Biochemist: What are we starting from?

Structural biologist: The target is DarP, a ribosomal maturation protein from Gammaproteobacteria: MPDANDNNSPDPEQDLAPSKSAVKRQMLALQRLGESLLELNDKQLTQIPITDEQLLLALRETRQIRSNSARKRHLQLIGKLMRHIDPQPIERAIAAIHQGKQTNVDALHHLERLREDILAAGISGVELATARWPEADRQQLRQLVLQHQREIQRGKPPAASRKLFRYLRELQDFYGDAD

The starting design is a 76-residue minibinder: DRVDYERAFEELRAEYERLLAEGLSGTDRLRALQKRVFPYAVRFKDNIESATPGDKENYGRLVVLFFLIKRELKRR

In silico complex, binder last:
Amino acid sequence: MPDANDNNSPDPEQDLAPSKSAVKRQMLALQRLGESLLELNDKQLTQIPITDEQLLLALRETRQIRSNSARKRHLQLIGKLMRHIDPQPIERAIAAIHQGKQTNVDALHHLERLREDILAAGISGVELATARWPEADRQQLRQLVLQHQREIQRGKPPAASRKLFRYLRELQDFYGDAD
Amino acid sequence: DRVDYERAFEELRAEYERLLAEGLSGTDRLRALQKRVFPYAVRFKDNIESATPGDKENYGRLVVLFFLIKRELKRR
């Protein structure tokens, strides 16, 4: 019997050691994270804390490659280099870039008009949002429209209208590439 | 009903990793996964005043996950 006092409490890391297939999935996800850096412009890249010179060189070289086979080999190199760095500071910087996006004044006016059109149409107004963003949650939108109607009937402050606007803005910020 | 952003991220990331490895056969499920990630953004913004530093950190991880999924779907 080895040490019954200490050695019989297995280390959670030992019990949770990733399987061979789990490691492969994790390495592919790291490669995709590294590949996402190729879509950043030079200004955005300066915001990413990459100190590894080999990774910086690989990113710059891969941007110049048009051949599919040569590009694939460089993407695999980027994935290998990502394995040797801490991805969390890179992830934080990417998150900050996406969270710092600003909706311009014209887009805000369009969202305000869309909100008013949705609320004016009642339940059928949900389709105005889903036509623009098929990913929008129809049940969530329906609940906001119904809450708005109840607030009007009871003379309550327009909380649903404000929540609807925030929801539409999040749809635009997250899903809102050009139609 | 307090959101556990750390648990949400770990579960959704694990599913992303599985679906990424499945390639094109997992595309519809990857699209569904993106829809599961998005409500956390709305919940976080609605409750930002009570968000802990850990909540903010794990929310950022969910934002990155959303955009990695979006990029993957665009590639397919």

Every structure and outcome here comes from computation, and none from measurement. The binder's first helix lies against target R25, A29 and R32, its second against Y167, E170, F174 and Y175. Its third reaches from the target's R32–E39 stretch across Q88–Q99 to F174.

Biochemist: What does the first trial, K70R/E72R in helix 3, do?

Structural biologist: Predicted affinity falls sharply, and no reliable pose emerges. Binder K70 originally hydrogen-bonds to the backbone of target F174, and E72 forms a salt bridge with target R32. Arginine at 72 could repel R32, but the two mutations can't be judged separately.

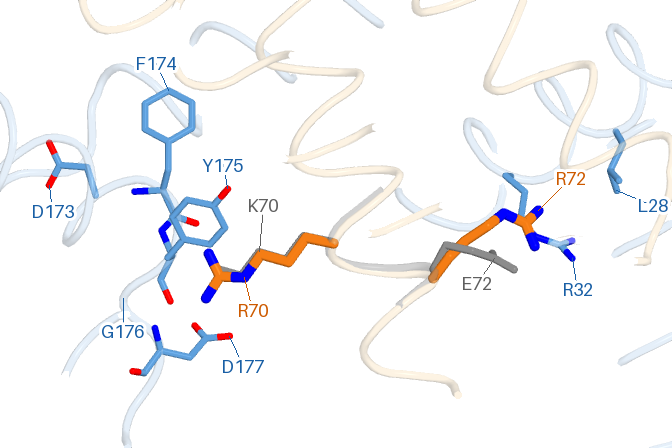
K70R/E72R overlaid on the earlier pose near target R32 and F174, with old side chains gray, new ones orange and target residues blue. These views use one predicted model apiece and draw its polar contacts as dashes; the text goes by what most predictions agree on, which may be fewer bonds.

Biochemist: And Y59R, in the same helix?

Structural biologist: The predicted effect is positive, so this becomes the current lead. The tyrosine only grazes target Q99 and F174, and the arginine has no stable partner. Binder V42 gains F174, while K35 and K45 lose their contacts. None of this clearly explains the gain.

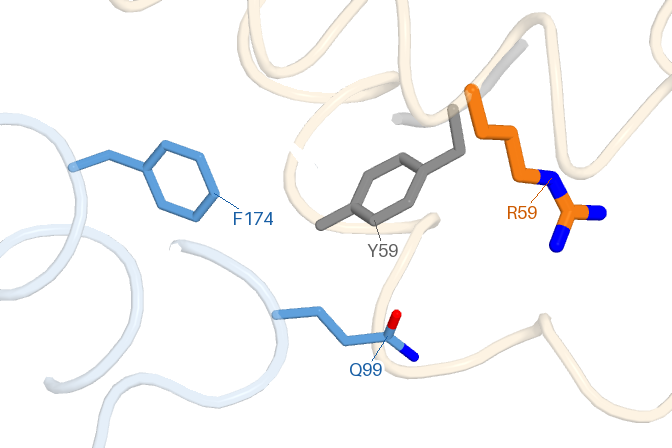
Y59R beside target Q99 and F174.

Biochemist: What about K70A?

Structural biologist: It is expected to hurt badly, leaving the binder's placement uncertain. In the current lead, the lysine hydrogen-bonds to the backbone of target F174 and G176. Alanine has no side-chain donor, so it probably gives up an anchor.

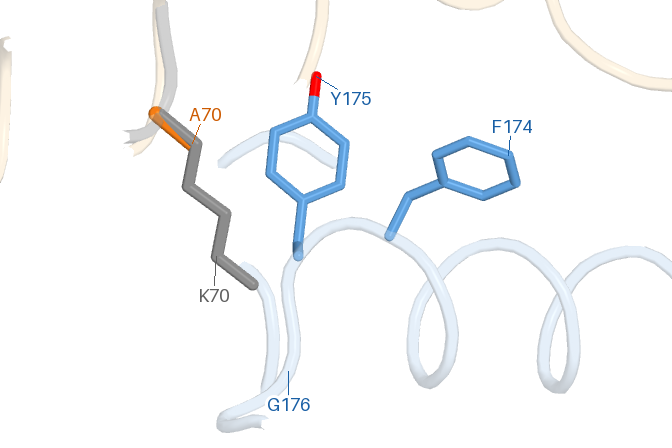
K70A overlaid on the earlier pose near target F174 and G176.

Biochemist: How does E57H fare, earlier in helix 3?

Structural biologist: Predicted affinity drops steeply. The glutamate lies against target R92 and forms a salt bridge with it. Histidine touches R92 and Q88 but lacks the negative charge, suggesting that the charge pairing matters more than proximity.

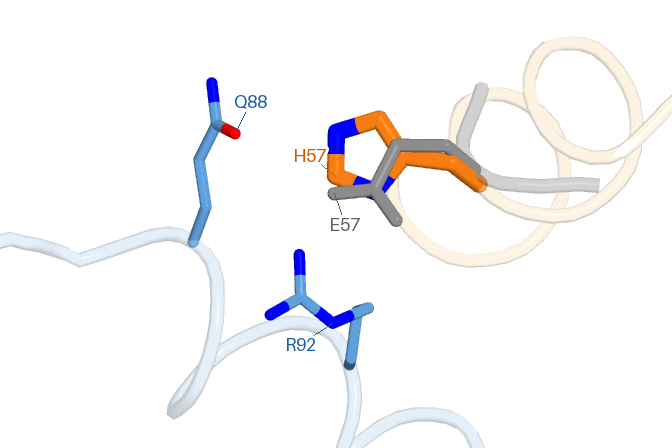
E57H with target Q88 and R92.

Biochemist: What happens with A41I in helix 2?

Structural biologist: The predicted effect is strongly negative. Both side chains rest on target F174. Binder V42 loses that ring, while K35 and K45 regain their contacts, so the interface offers no clear reason for so large a loss.

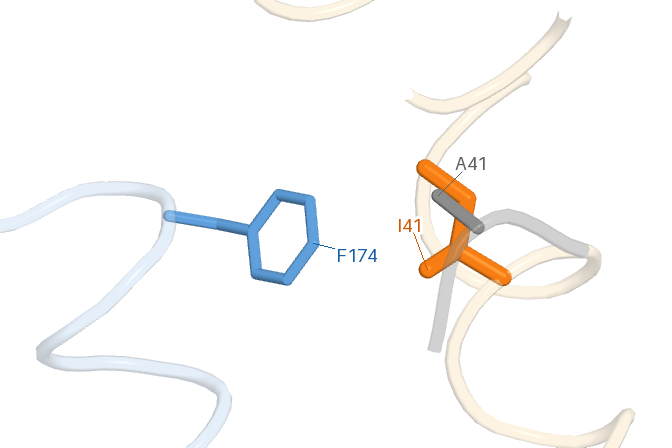
A41I next to target F174.

Biochemist: And E17D in helix 1?

Structural biologist: Predicted affinity falls a long way. Glutamate spans target R25, Q26 and A29, whereas aspartate reaches only R25, and binder L20 also loses A29. The charge is unchanged, so side-chain length seems to be what counts.

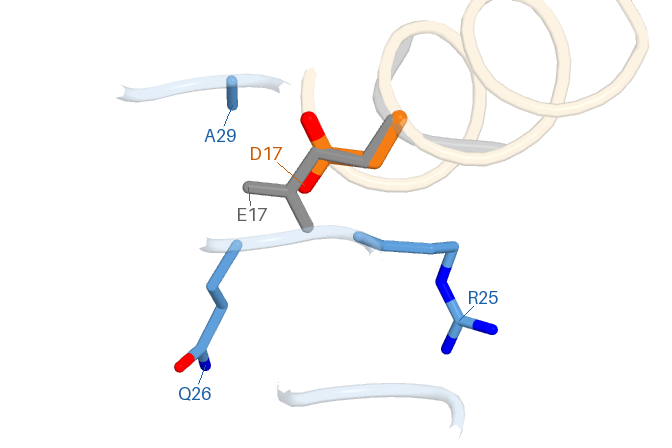
E17D alongside target R25, Q26 and A29.

Biochemist: What about L20M, one turn along?

Structural biologist: It is expected to hurt greatly, and the complex can't be modelled with confidence. Leucine nestles against target L28, A29 and R32. Methionine is also hydrophobic, but its flexible, unbranched chain may fit that patch less well.

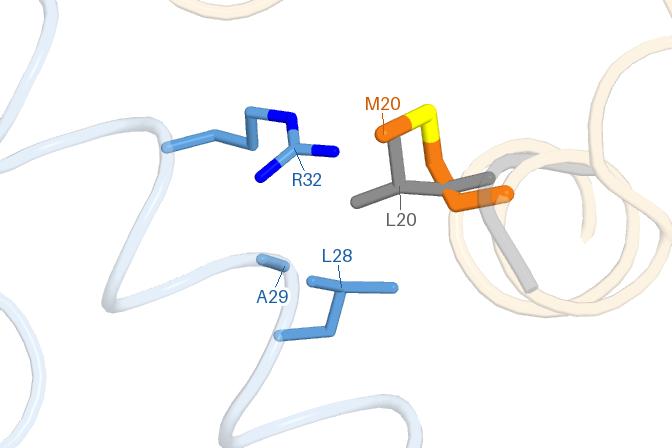
L20M overlaid on the earlier pose at target L28, A29 and R32.

Biochemist: How about F38V in helix 2?

Structural biologist: That brings a large fall in predicted affinity. The phenylalanine sits among target Y167, E170, L171, F174 and Y175, and valine keeps only Y175. This largely hydrophobic surface appears to need a big side chain to cover it.

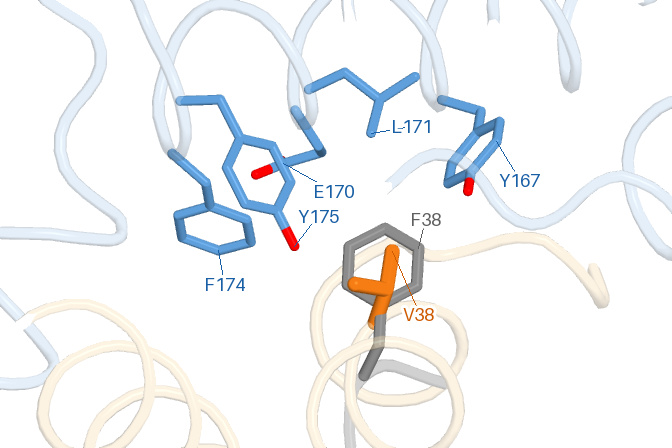
F38V among target Y167, E170, L171, F174 and Y175.

Biochemist: And V63A/E72I, both in helix 3?

Structural biologist: The predicted effect is heavily negative, with no dependable pose. In the current lead, V63 touches target H98 and E72 pairs with target R32. Shrinking the first could cost packing, and isoleucine can't form a salt bridge. Either could be responsible.

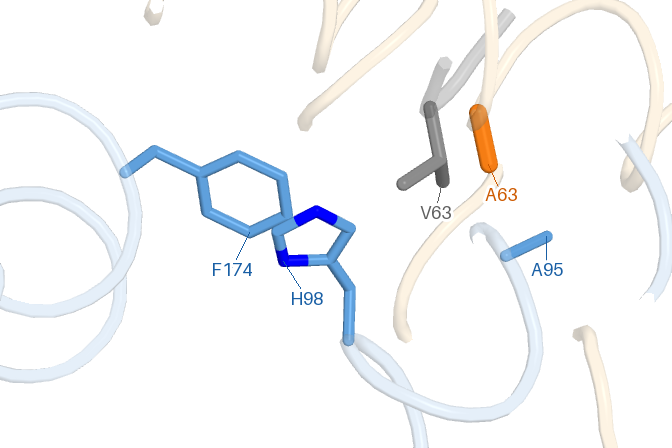
V63A overlaid on the earlier pose near target A95, H98 and F174.

Biochemist: What does A41F/F67Y do?

Structural biologist: Predicted affinity falls. Position 41 stays on target F174. In helix 3, the new tyrosine keeps target H98, touches S36 and hydrogen-bonds to E39, but leaves F174. That polar bond may not repay the lost aromatic packing, though the bulk at 41 could also be the cause.

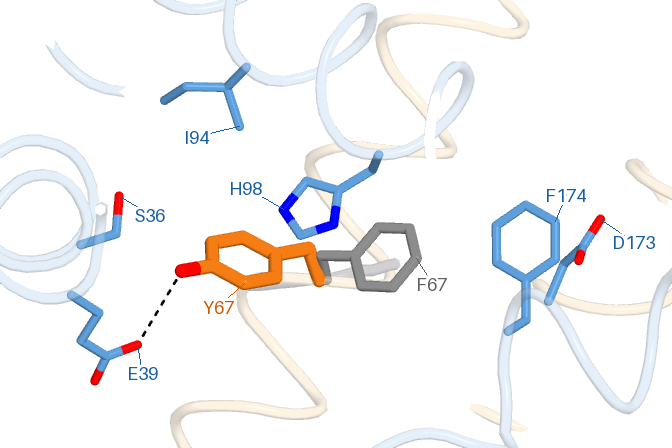
F67Y with target S36, E39, H98 and F174.

Biochemist: And A21E/A41I, in helices 1 and 2?

Structural biologist: The pair is expected to help and becomes the current lead. Alanine at 21 simply touches target R25, while glutamate adds a salt bridge to it. I41 rests on target F174 as before. Since A41I alone is predicted to hurt the same parent, A21E is the likely source of the gain.

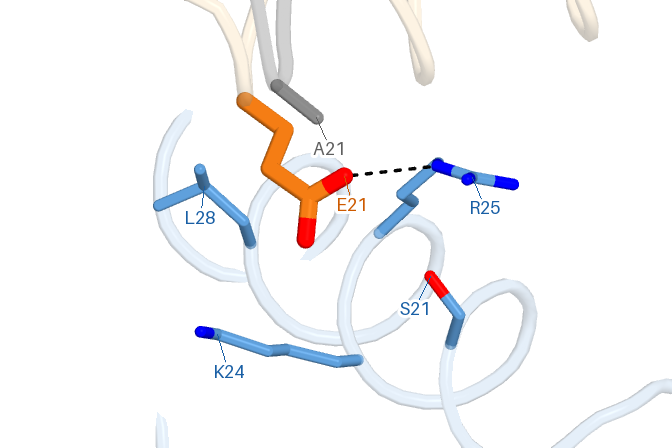
A21E near target K24, R25 and L28.

Biochemist: What about D46M in helix 2?

Structural biologist: The predicted effect is negative. The aspartate has no consistent partner in this lead, and methionine reaches target K163. Binder K45 and R59 pick up target E170, but K70 loses its hydrogen bond to target G176, which may offset those additions.

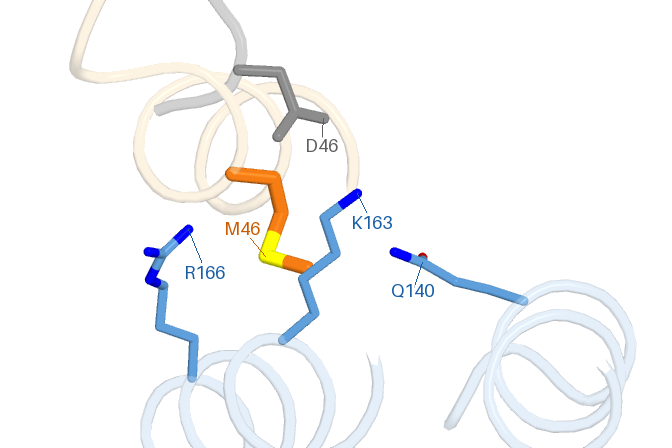
D46M near target Q140, K163 and R166.

Biochemist: And E21I, back in helix 1?

Structural biologist: Predicted affinity rises, giving a new lead. The salt bridge with target R25 goes, but isoleucine lies against both K24 and R25. Lysine and arginine have long hydrocarbon stems, so this position may reward covering them more than matching their charge.

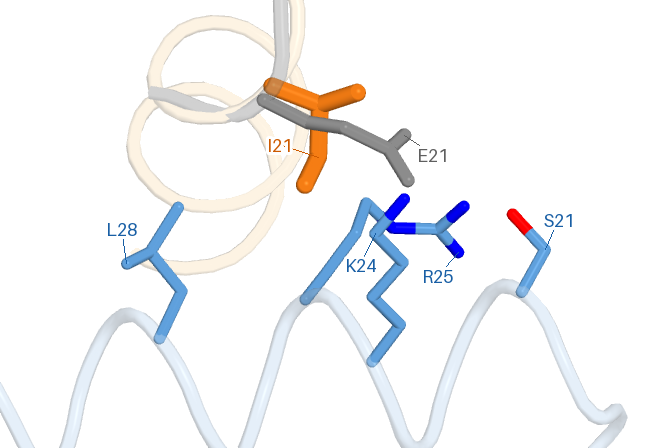
E21I beside target K24 and R25.

Biochemist: How does D46M/I48P do, with the proline in the loop after helix 2?

Structural biologist: Predicted affinity is essentially unchanged, so the current lead stays. Here D46 has a salt bridge with target R166, which methionine trades for packing on K163 and Y167, perhaps an even exchange. Neither residue at 48 holds a lasting contact.

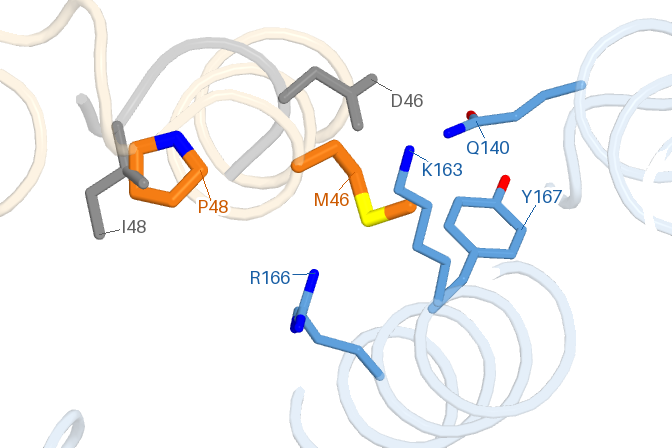
D46M/I48P near target K163, R166 and Y167, with the old binder overlaid on the new pose.

Biochemist: And V42A/D46M, both in helix 2?

Structural biologist: The predicted effect is positive, and both mutations are kept. Valine at 42 touches target E170, while alanine also meets Y167. M46 gives up the salt bridge but lies against target Q140, L144, K163 and Y167, with a backbone hydrogen bond to R166. Binder N47, E49 and R59 gain polar contacts with target K163, R166 and E170 respectively, although K70 loses its bond to F174, Q34 leaves Y175 and K45 loses its salt bridge. The smaller residue may let the helix settle closer, but V42A is never tested alone, so the credit belongs to the pair.

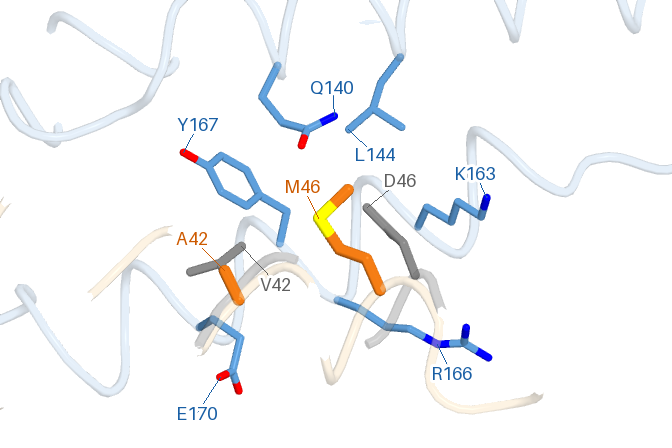
V42A/D46M with target Q140, L144, K163, R166, Y167 and E170, the old binder overlaid on the new pose.

Biochemist: What about E17D/N47S, in helices 1 and 2?

Structural biologist: It is expected to hurt a great deal. Aspartate again keeps target R25 but loses Q26 and A29. Serine drops the asparagine's hydrogen bond to target K163, and binder M46 loses L144. The earlier E17D result suggests that mutation could suffice, leaving the share of N47S unknown.

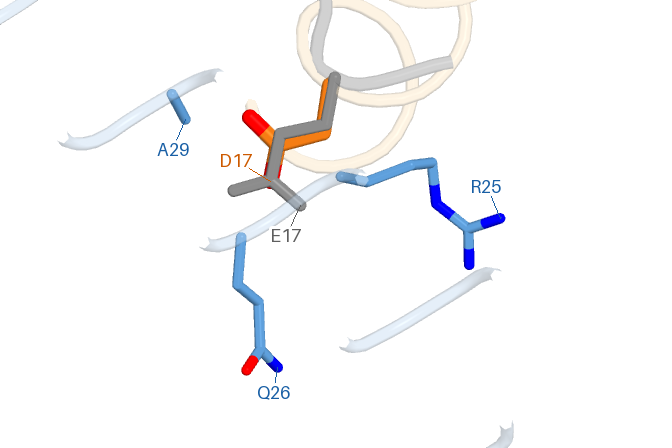
E17D near target R25, Q26 and A29.

Biochemist: And L20F/E57K, in helices 1 and 3?

Structural biologist: Predicted affinity plunges. Phenylalanine fails to hold the leucine's place on target L28, A29 and R32, and lysine loses the glutamate's salt bridge with target R92. Binder E17 and R18 lose contacts too. Poor fit and charge repulsion are both plausible, but can't be separated.

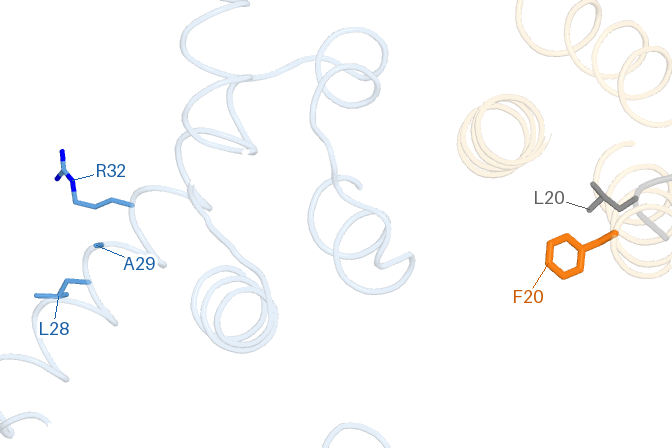
L20F at target L28, A29 and R32.

Biochemist: Which design is best overall?

Structural biologist: The lead reached with V42A/D46M. It carries A21I/A41I/V42A/D46M/Y59R relative to the start, and has far higher predicted affinity and a confidently modelled interface: DRVDYERAFEELRAEYERLLIEGLSGTDRLRALQKRVFPYIARFKMNIESATPGDKENRGRLVVLFFLIKRELKRR

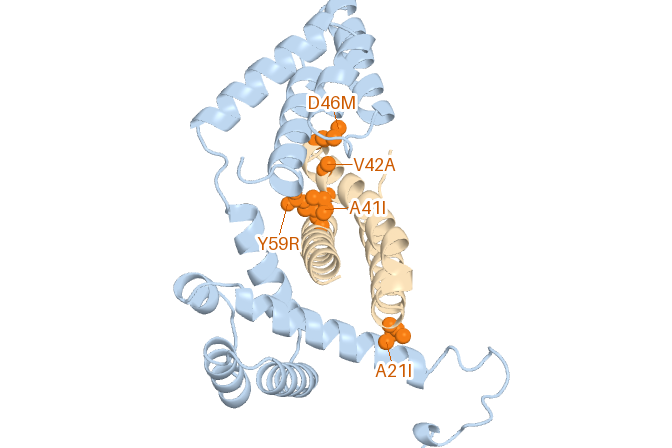
The final complex, with the target pale blue, the binder pale orange and side chains that differ from the start as orange spheres.

Biochemist: So what does this target want from a binder?

Structural biologist: In helix 1, the predictions favor glutamate's reach at 17, leucine at 20, and isoleucine at 21 against target K24 and R25. In helix 2, they favor a large aromatic at 38 against target L171, F174 and Y175, and a small residue at 42 combined with methionine at 46. In helix 3, they favor an acid at 57 facing target R92, and arginine over tyrosine at 59, where it ends up paired with target E170. They also support keeping K70, although its hydrogen bonds don't persist in the final model. The case for F67 on target F174 and E72 opposite target R32 is weaker, resting on paired mutations.

The predictions disfavor shortening 17, 38 or 70, reshaping 20, and removing the charge at 57. They also caution against making A41I or D46M alone, since each appears in an improved design only alongside another mutation.